# Designing a minibinder against ribosomal protein bS6c

The target is the small ribosomal subunit protein bS6c from Phaeocystis.

Target sequence: MRKELELYEIILLLDPNLIDNEVNNKIEFYQEFLMGKGSKVMVQNQGRKGLSYAIKKFEAANFIQIVFLGNGKLINLLNSTIRRDERVLRHIVTKLNKTF

Starting minibinder: MDFEEIKKEFGFKDLEEDIIIAVAFNMRVYEKNPAEKVEERIEDIRKSKNYSEESKEKIIKMLEKVKKVLEKLEQ

The predicted pose of the binder on its target:
């Protein structure tokens, strides 16, 4: 199982009304959450961006990138955690290829 | 440079180091001053009250590698 880790990216779209400290707290939460599960992970703040269409009536979001090593079990756990977080408007999971 | 060329340049052999490369590629596209942004992140980590010292060391070590890759890509 642990030998079958793959590289994943998750983009979180956070509530645009979060102030900088609150965004940073979310970054720290997901960083520690994944590290606590034994994952190698980096979390980046991509900044506040406008949306092409509204999501839950918001026209902007704070974009957070999470790049980590995981498997299906960790993805399911992370998805469950994200679904309980009301400040996350949407999330997108992508398995990354090694050829960019 | 692609993933394999960077891995050879820096002697990266582990899947964990693929995270470094992926982050560097993303920041290069997304950030105007990626290396400066990485240094800001490192200082934020050093000042954080929410990370253990062990976690800080791990995160900073990865960020320093990202910075080195970014500096190479900017040459």
């Amino acid at each position: 199982m642990r030998k079958e880790l793959e590289l994943y990216e998750i983009i979180l779209l956070l509530d645009p009304n979060l102030i900088d400290n609150e965004v940073n707290n979310k970054i720290e939460f997901y960083q520690e959450f994944l590290m606590g599960k034994g994952s190698k992970v980096m979390v980046q703040n991509q900044g506040r961006k406008g949306l092409s269409y509204a999501i839950k009536k918001f026209e902007a979001a704070n974009f957070i990138q999470i790049v980590f090593l995981g498997n299906g079990k960790l993805i399911n756990l992370l998805n469950s955690t994200i679904r309980r977080d009301e400040r996350v408007l949407r999330h997108i999971v992508t398995k990354l290829n090694k050829t960019f | 440079m692609d993933f394999e060329e960077i891995k050879k340049e820096f002697g990266f052999k582990d899947l964990e180091e693929d995270i470094i490369i992926a982050v560097a590629f993303n920041m290069r596209v997304y950030e105007k001053n990626p290396a400066e942004k990485v240094e800001e992140r490192i200082e934020d980590i050093r000042k954080s009250k929410n990370y253990s010292e062990e976690s800080k060391e791990k995160i900073i070590k990865m960020l320093e590698k990202v910075k080195k890759v970014l500096e190479k890509l900017e040459q």

Nothing here has been tested at the bench: the structures and all effects on binding are a model's predictions.

1. What happens on changing the binder's glutamate 16 to arginine? The modelled interface deteriorates, so the starting design remains the reference, the best design so far. Both side chains, on the binder's second helix, lie against the target's Lys40 and Leu69. Arginine puts a positive charge beside that lysine, which may explain the setback. The binder's Ile19 also trades its contact with the target's Leu69 for one with Val41.

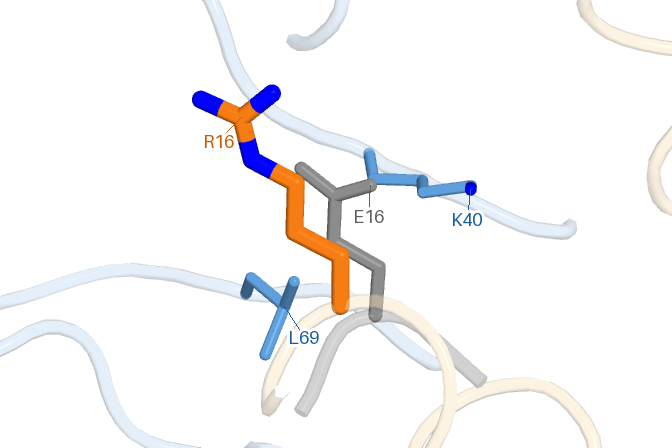
Glutamate 16 to arginine beside the target's Lys40 and Leu69, with the old side chain gray, the new one orange and target residues blue. These views use one predicted model apiece and draw its polar contacts as dashes; the text follows the consensus of the predictions, so the two can differ.

2. How does serine 55 to asparagine fare in the binder's fourth helix? The modelled interface improves, and this variant becomes the reference. Like serine, asparagine hydrogen-bonds to the target's Glu32 and rests against Met35. Its longer amide may reach the glutamate more comfortably, but the contacts alone do not explain the gain.

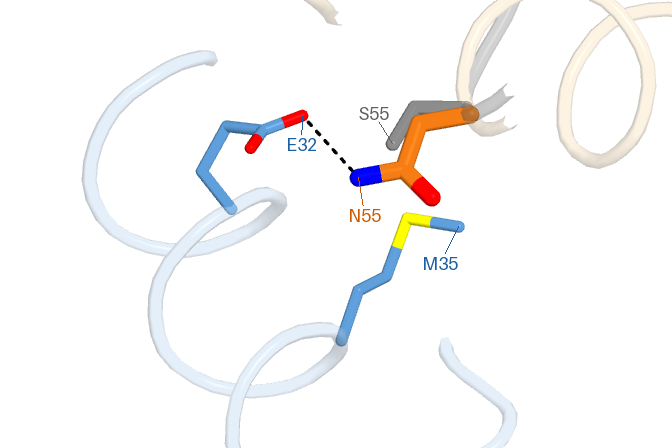
Serine 55 to asparagine, with the target's Glu32 and Met35.

3. What about phenylalanine 3 to serine, in the first helix? Here the modelled interface deteriorates, and the substitution is dropped. The phenylalanine ring lies against Lys98 and Phe100 in the target's tail, whereas serine only grazes Thr99 and Phe100. The binder's Ile21 picks up a contact with Phe100, but that apparently cannot replace a broad aromatic surface.

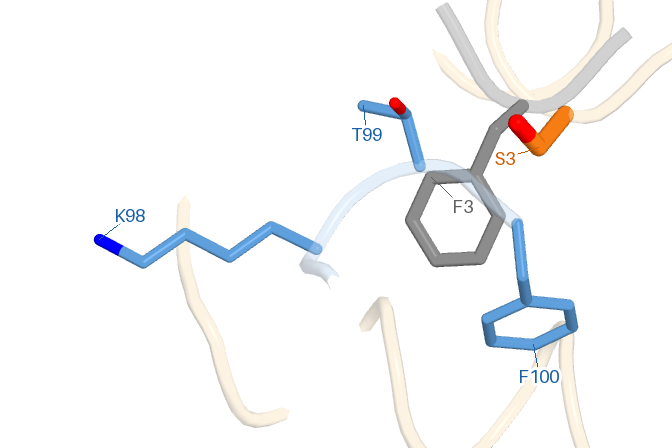
Phenylalanine 3 to serine, with the target's Lys98, Thr99 and Phe100.

4. What comes of pairing isoleucine 19 to serine with asparagine 55 to arginine? The modelled interface deteriorates sharply, and the reference stands. The binder can no longer be placed on the target with confidence. In the reference, its Ile19 sits among the target's Leu7, Lys40, Met42, Val67, Phe68 and Leu69, a largely hydrophobic patch that a small polar serine would cover poorly. That is a plausible cause, but arginine also replaces the amide bonded to the target's Glu32, and the two effects cannot be separated.

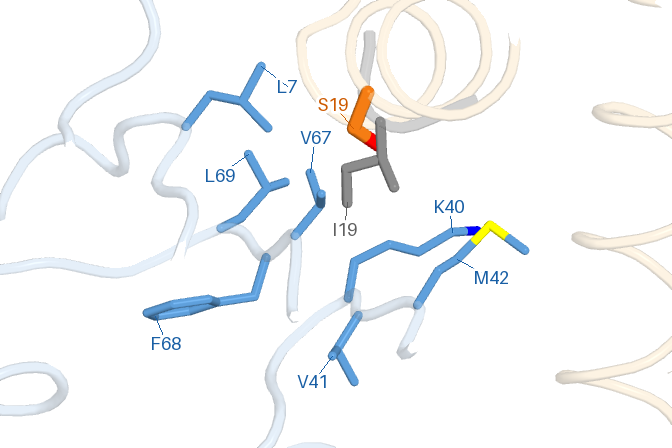
Isoleucine 19 to serine, with the variant laid onto the earlier pose near the target's Leu7, Met42, Val67 and Leu69.

5. And phenylalanine 3 to valine together with asparagine 26 to phenylalanine? The binder adopts a different pose and the modelled interface deteriorates, so neither is kept. Valine still meets the target's Phe100 but loses Lys98. On the second helix, Asn26 hydrogen-bonds to the target's Gln46 and lies against Gln65, while phenylalanine finds no lasting partner. Either loss could contribute.

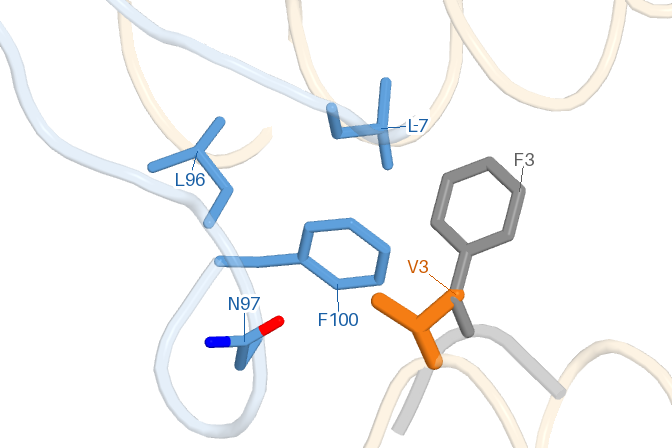
Phenylalanine 3 to valine, with the old binder laid onto the new pose near the target's Leu7, Leu96, Asn97 and Phe100.

6. What does tyrosine 51 to lysine do in the loop before the fourth helix? The modelled interface deteriorates, leaving the reference in place. Tyrosine spreads across Glu28, Gln31 and Glu32 on the target's helix. Lysine keeps Glu28 and forms a salt bridge with Glu32 but gives up Gln31, and the binder's Asn50 no longer nestles against Glu28. An exposed charge pair seems to be worth less here than the ring's coverage.

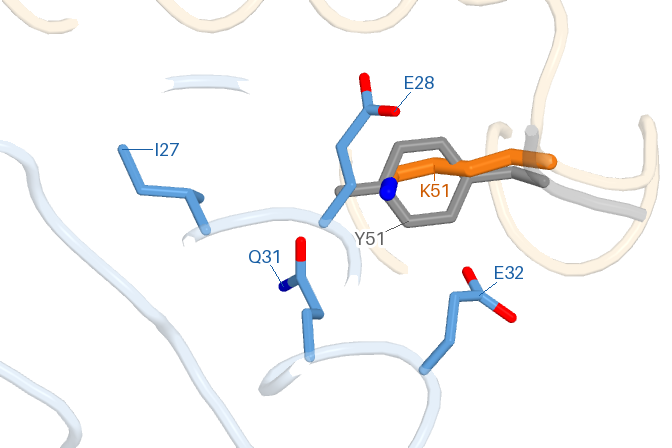
Tyrosine 51 to lysine, with the target's Glu28, Gln31 and Glu32.

7. How does the second helix take aspartate 18 to alanine? This variant is set aside because the modelled interface deteriorates. Aspartate brushes the target's Leu7 and Lys98, and alanine only Leu7. Removing a negative charge near the lysine may be the cost, since the two form a salt bridge in the starting design. New contacts elsewhere, including a salt bridge from the binder's Glu16 to the target's Lys40, do not make up the difference.

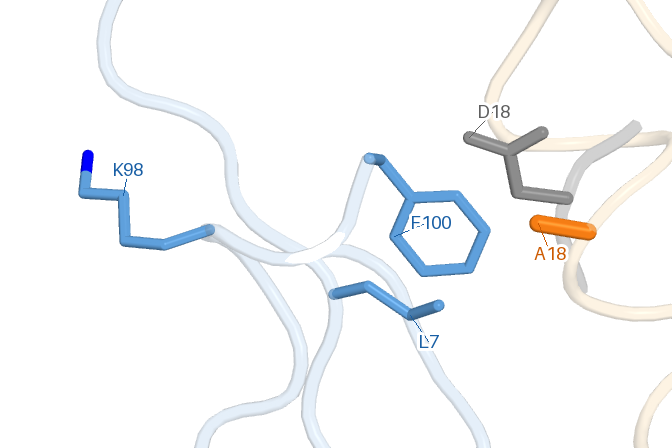
Aspartate 18 to alanine, with the target's Leu7, Lys98 and Phe100.

8. What follows from arginine 41 to tryptophan, in the third helix? The modelled interface deteriorates, and arginine stays. It lightly contacts the target's Asn24, Ile27, Gln31 and Val43, whereas tryptophan settles against Gln44. The binder's Val23 loses its own contact with Gln44, so the ring may simply displace a neighbor. A long, flexible polar side chain appears to suit this spot better, even though the variant gains hydrogen bonds elsewhere.

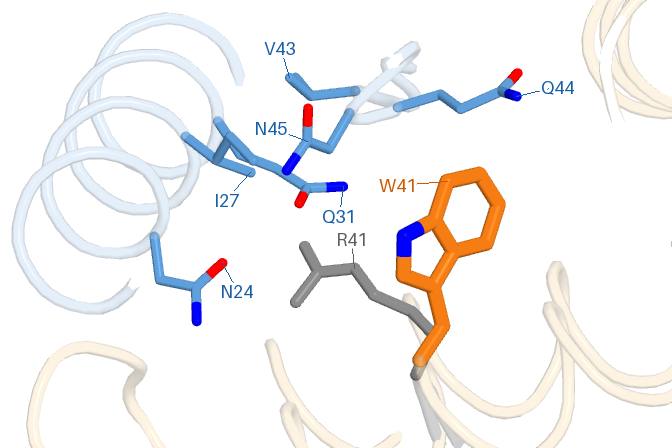
Arginine 41 to tryptophan, with the target's Asn24, Ile27, Gln31, Val43 and Gln44.

9. What is the effect of lysine 58 to glutamate, in the fourth helix? The modelled interface improves, making this the new reference. Lysine lies against the target's Met35. Glutamate keeps that contact and adds a salt bridge with the target's Lys40. The reversal probably helps by putting a complementary charge where there was a like one, which fits the result with arginine at binder position 16.

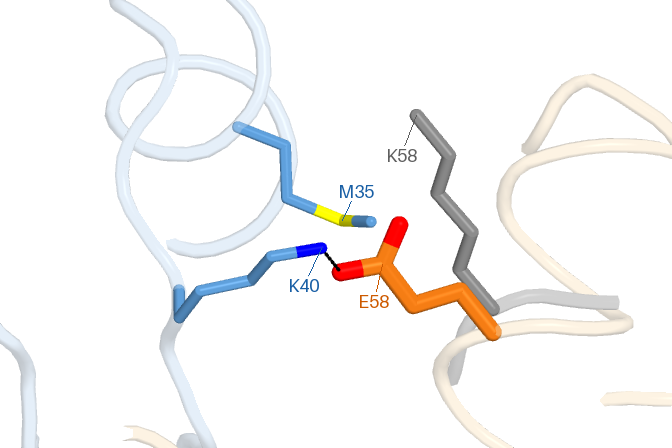
Lysine 58 to glutamate, with the target's Met35 and Lys40.

10. How do aspartate 2 to serine and leucine 63 to tryptophan fare together? With this pair the modelled interface improves, and both are carried forward. Position 2 has no persistent target contact in either form. On the fourth helix, Leu63 meets only the target's Met42, while tryptophan reaches across to Gln44 as well. Gln44 also gains a hydrogen bond from the binder's Asn26 and a contact with Met27, though it loses Val23. Fuller coverage of this target strand is a reasonable explanation, but tryptophan is not tried alone.

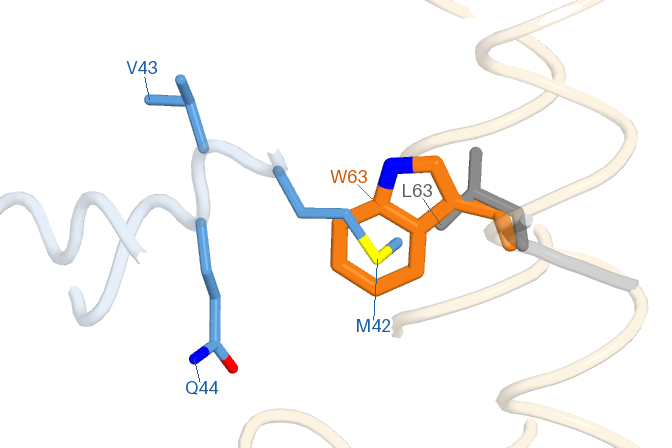
Leucine 63 to tryptophan, with the target's Met42, Val43 and Gln44.

11. What about asparagine 26 to tyrosine combined with asparagine 50 to histidine? The modelled interface deteriorates badly, in a different pose, and both are discarded. The binder's Asn26 hydrogen-bonds to the target's Gln44 and Gln46 and rests against Gln65, whereas tyrosine merely skims Met42. In the loop, histidine loses the hydrogen bond that Asn50 makes to the target's Glu28. Two polar attachments vanish at once, so the blame cannot be divided.

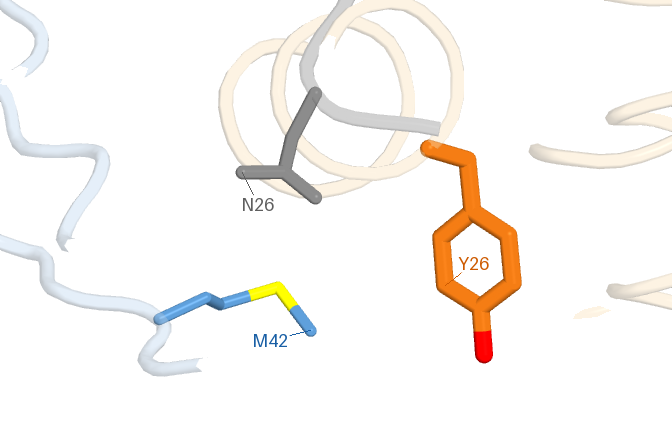
Asparagine 26 to tyrosine, with the old binder laid onto the new pose near the target's Met42.

12. What does leucine 15 to proline do in the second helix? The modelled interface improves, and proline joins the reference. Leucine lies against the target's Leu5 and Leu69, while proline keeps only a glancing contact with Leu69, so the contacts do not account for the result. Proline often suits the first turn of a helix, and it may help set the backbone here.

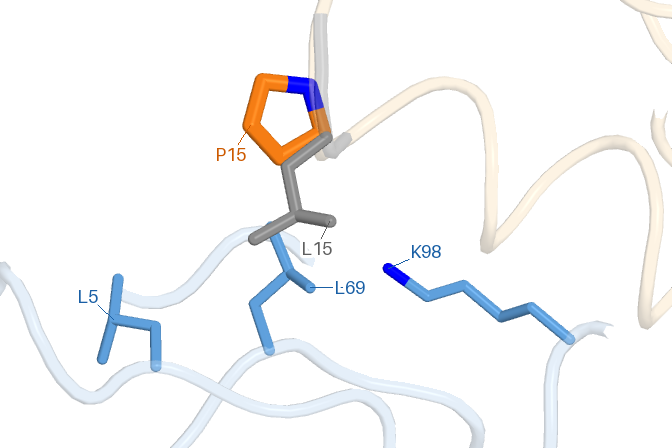
Leucine 15 to proline, with the target's Leu5, Leu69 and Lys98.

13. What results from glutamate 31 to glutamine plus isoleucine 45 to valine? Both enter the reference, as the modelled interface improves. The binder's Glu31, in a loop, only brushes the target's Gln44, Asn45 and Gln46. Glutamine hydrogen-bonds to Gln44 and to the backbone of Asn45, perhaps because an amide can donate as well as accept. Position 45, in the binder's third helix, stays out of regular contact. The binder's Arg41 gains a hydrogen bond to the target's Gln31, while its Lys37 loses one to the Asn45 backbone and its Glu16 loses the salt bridge to Lys40. Glutamine is the likelier contributor, though the pair is not separated.

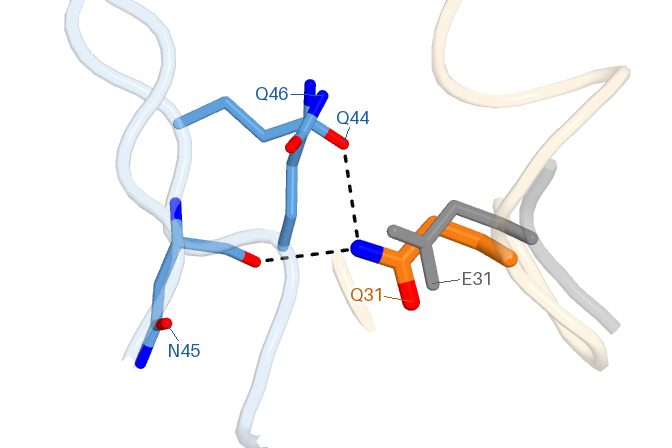
Glutamate 31 to glutamine, with the target's Gln44, Asn45 and Gln46.

14. How does valine 29 to arginine play out in the second helix? The modelled interface is essentially unchanged, and the reference keeps valine. Neither side chain engages the target consistently, which presumably leaves the added charge with little to do.

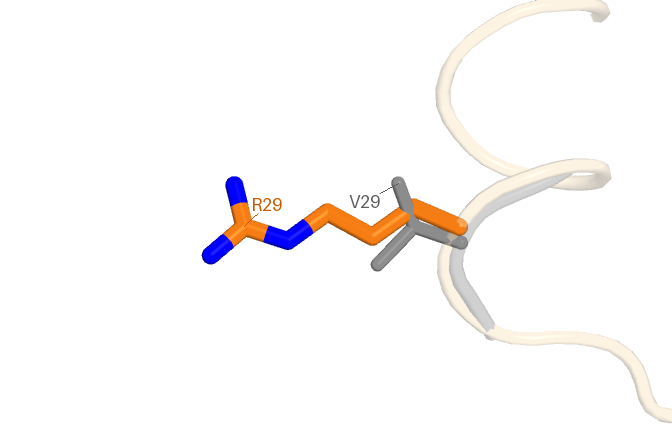
Valine 29 to arginine, with no target residue close enough to draw.

15. And glutamate 39 to glutamine, in the third helix? The modelled interface holds about level, so the substitution is not adopted. This is the same chemical swap as at binder position 31, but here neither the acid nor the amide has a regular partner on the target.

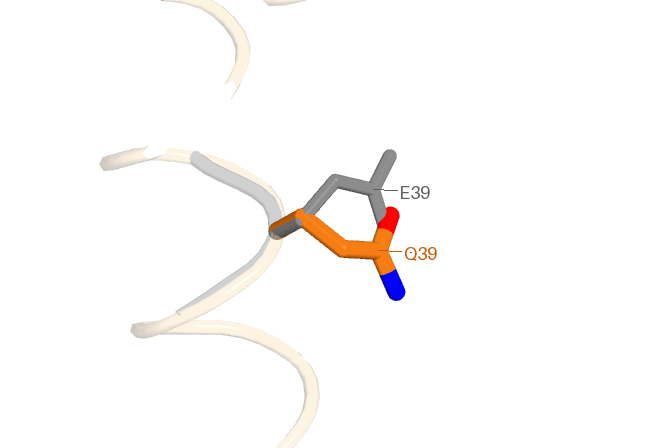
Glutamate 39 to glutamine, with no target residue within drawing range.

16. What happens with asparagine 26 to leucine? The modelled interface deteriorates markedly, and asparagine is retained. Leucine is similar in size, but its side chain cannot hydrogen-bond to the target's Gln44 and Gln46, and it loses Gln65 too. The pose shifts, the binder's Gln31 loses both its hydrogen bonds, and its Asp18 leaves the target's Leu7. This variant isolates position 26 and suggests that the small amide holds the surrounding network in register, consistent with the phenylalanine and tyrosine variants.

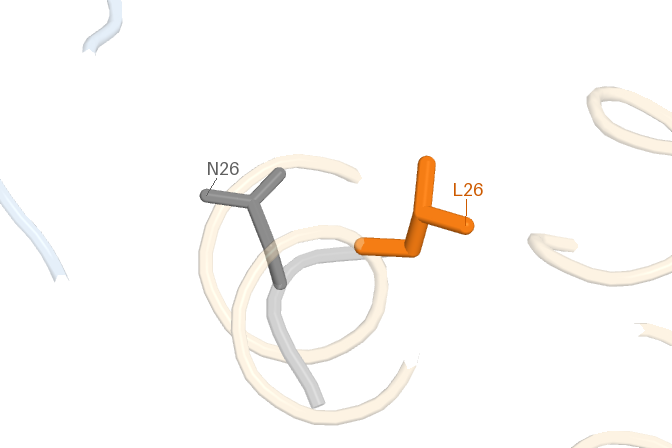
Asparagine 26 to leucine, with the old binder laid onto the new pose and no target residue close enough to draw.

17. What does asparagine 50 to glutamine change in the loop? The modelled interface stays much the same, as does the reference. Asparagine hydrogen-bonds to the target's Glu28, while the longer glutamine simply rests against it, and the binder's Asn55 loses its bond to the target's Glu32. These exposed hydrogen bonds may count for less than those around binder position 26.

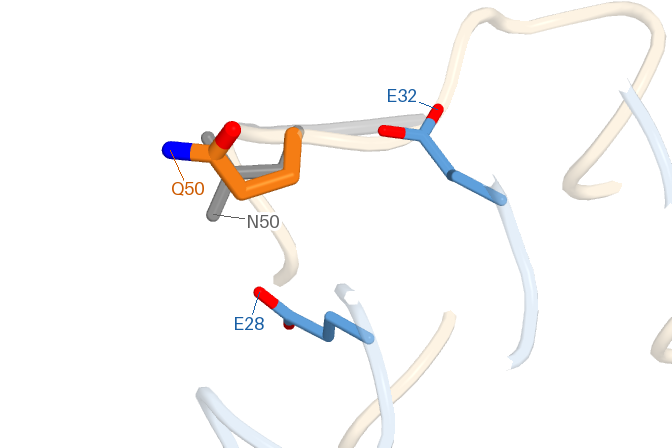
Asparagine 50 to glutamine, with the target's Glu28 and Glu32.

The best design overall is the variant from trial 13. It carries Ser2, Pro15, Gln31, Val45, Asn55, Glu58 and Trp63, and its modelled interface is confidently placed and greatly improved over the start.

Final minibinder: MSFEEIKKEFGFKDPEEDIIIAVAFNMRVYQKNPAEKVEERIEDVRKSKNYSEENKEEIIKMWEKVKKVLEKLEQ

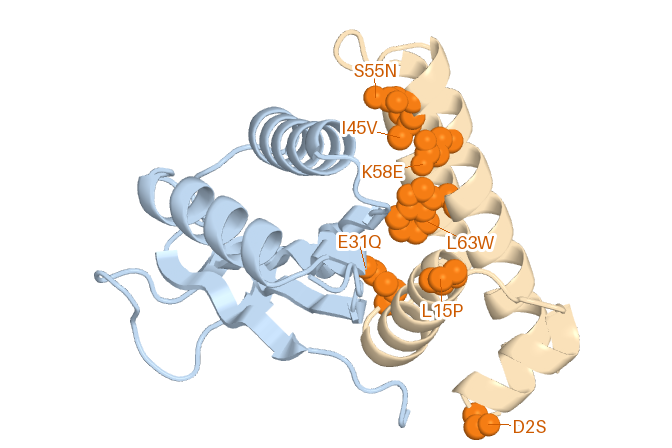
The final complex, with the target pale blue, the binder pale orange and the side chains that differ from the start as orange spheres.

So what does this target want? The predictions favor a hydrophobic center, with the binder's Ile19, Val23, Met62, Trp63 and Val66 covering the target's strands around Met42, and Ile19 extending to Val67 and Leu69. Beside it they favor amides at binder positions 26 and 31, hydrogen-bonded to the target's stretch from Gln44 to Gln46. Asn26 has the clearest support, while Gln31 and Trp63 each arrive with a second substitution.

Around that center, the predictions favor the binder's Phe3 against the target's Phe100, its Tyr51 and Asn55 along the target's helix, and its Arg41 reaching the target's Gln31. Acidic side chains suit binder positions 16 and 58, near the target's Lys40, and position 18, near Lys98. Proline is preferred to leucine at binder position 15, for reasons the contacts leave open.

The predictions argue against positive charge near the target's Lys40, hydrophobic or aromatic replacements for the binder's Asn26, tryptophan at its position 41 and loss of its rings at 3 and 51. Shrinking the binder's Ile19 to a polar residue also looks risky, though that change is never tried alone.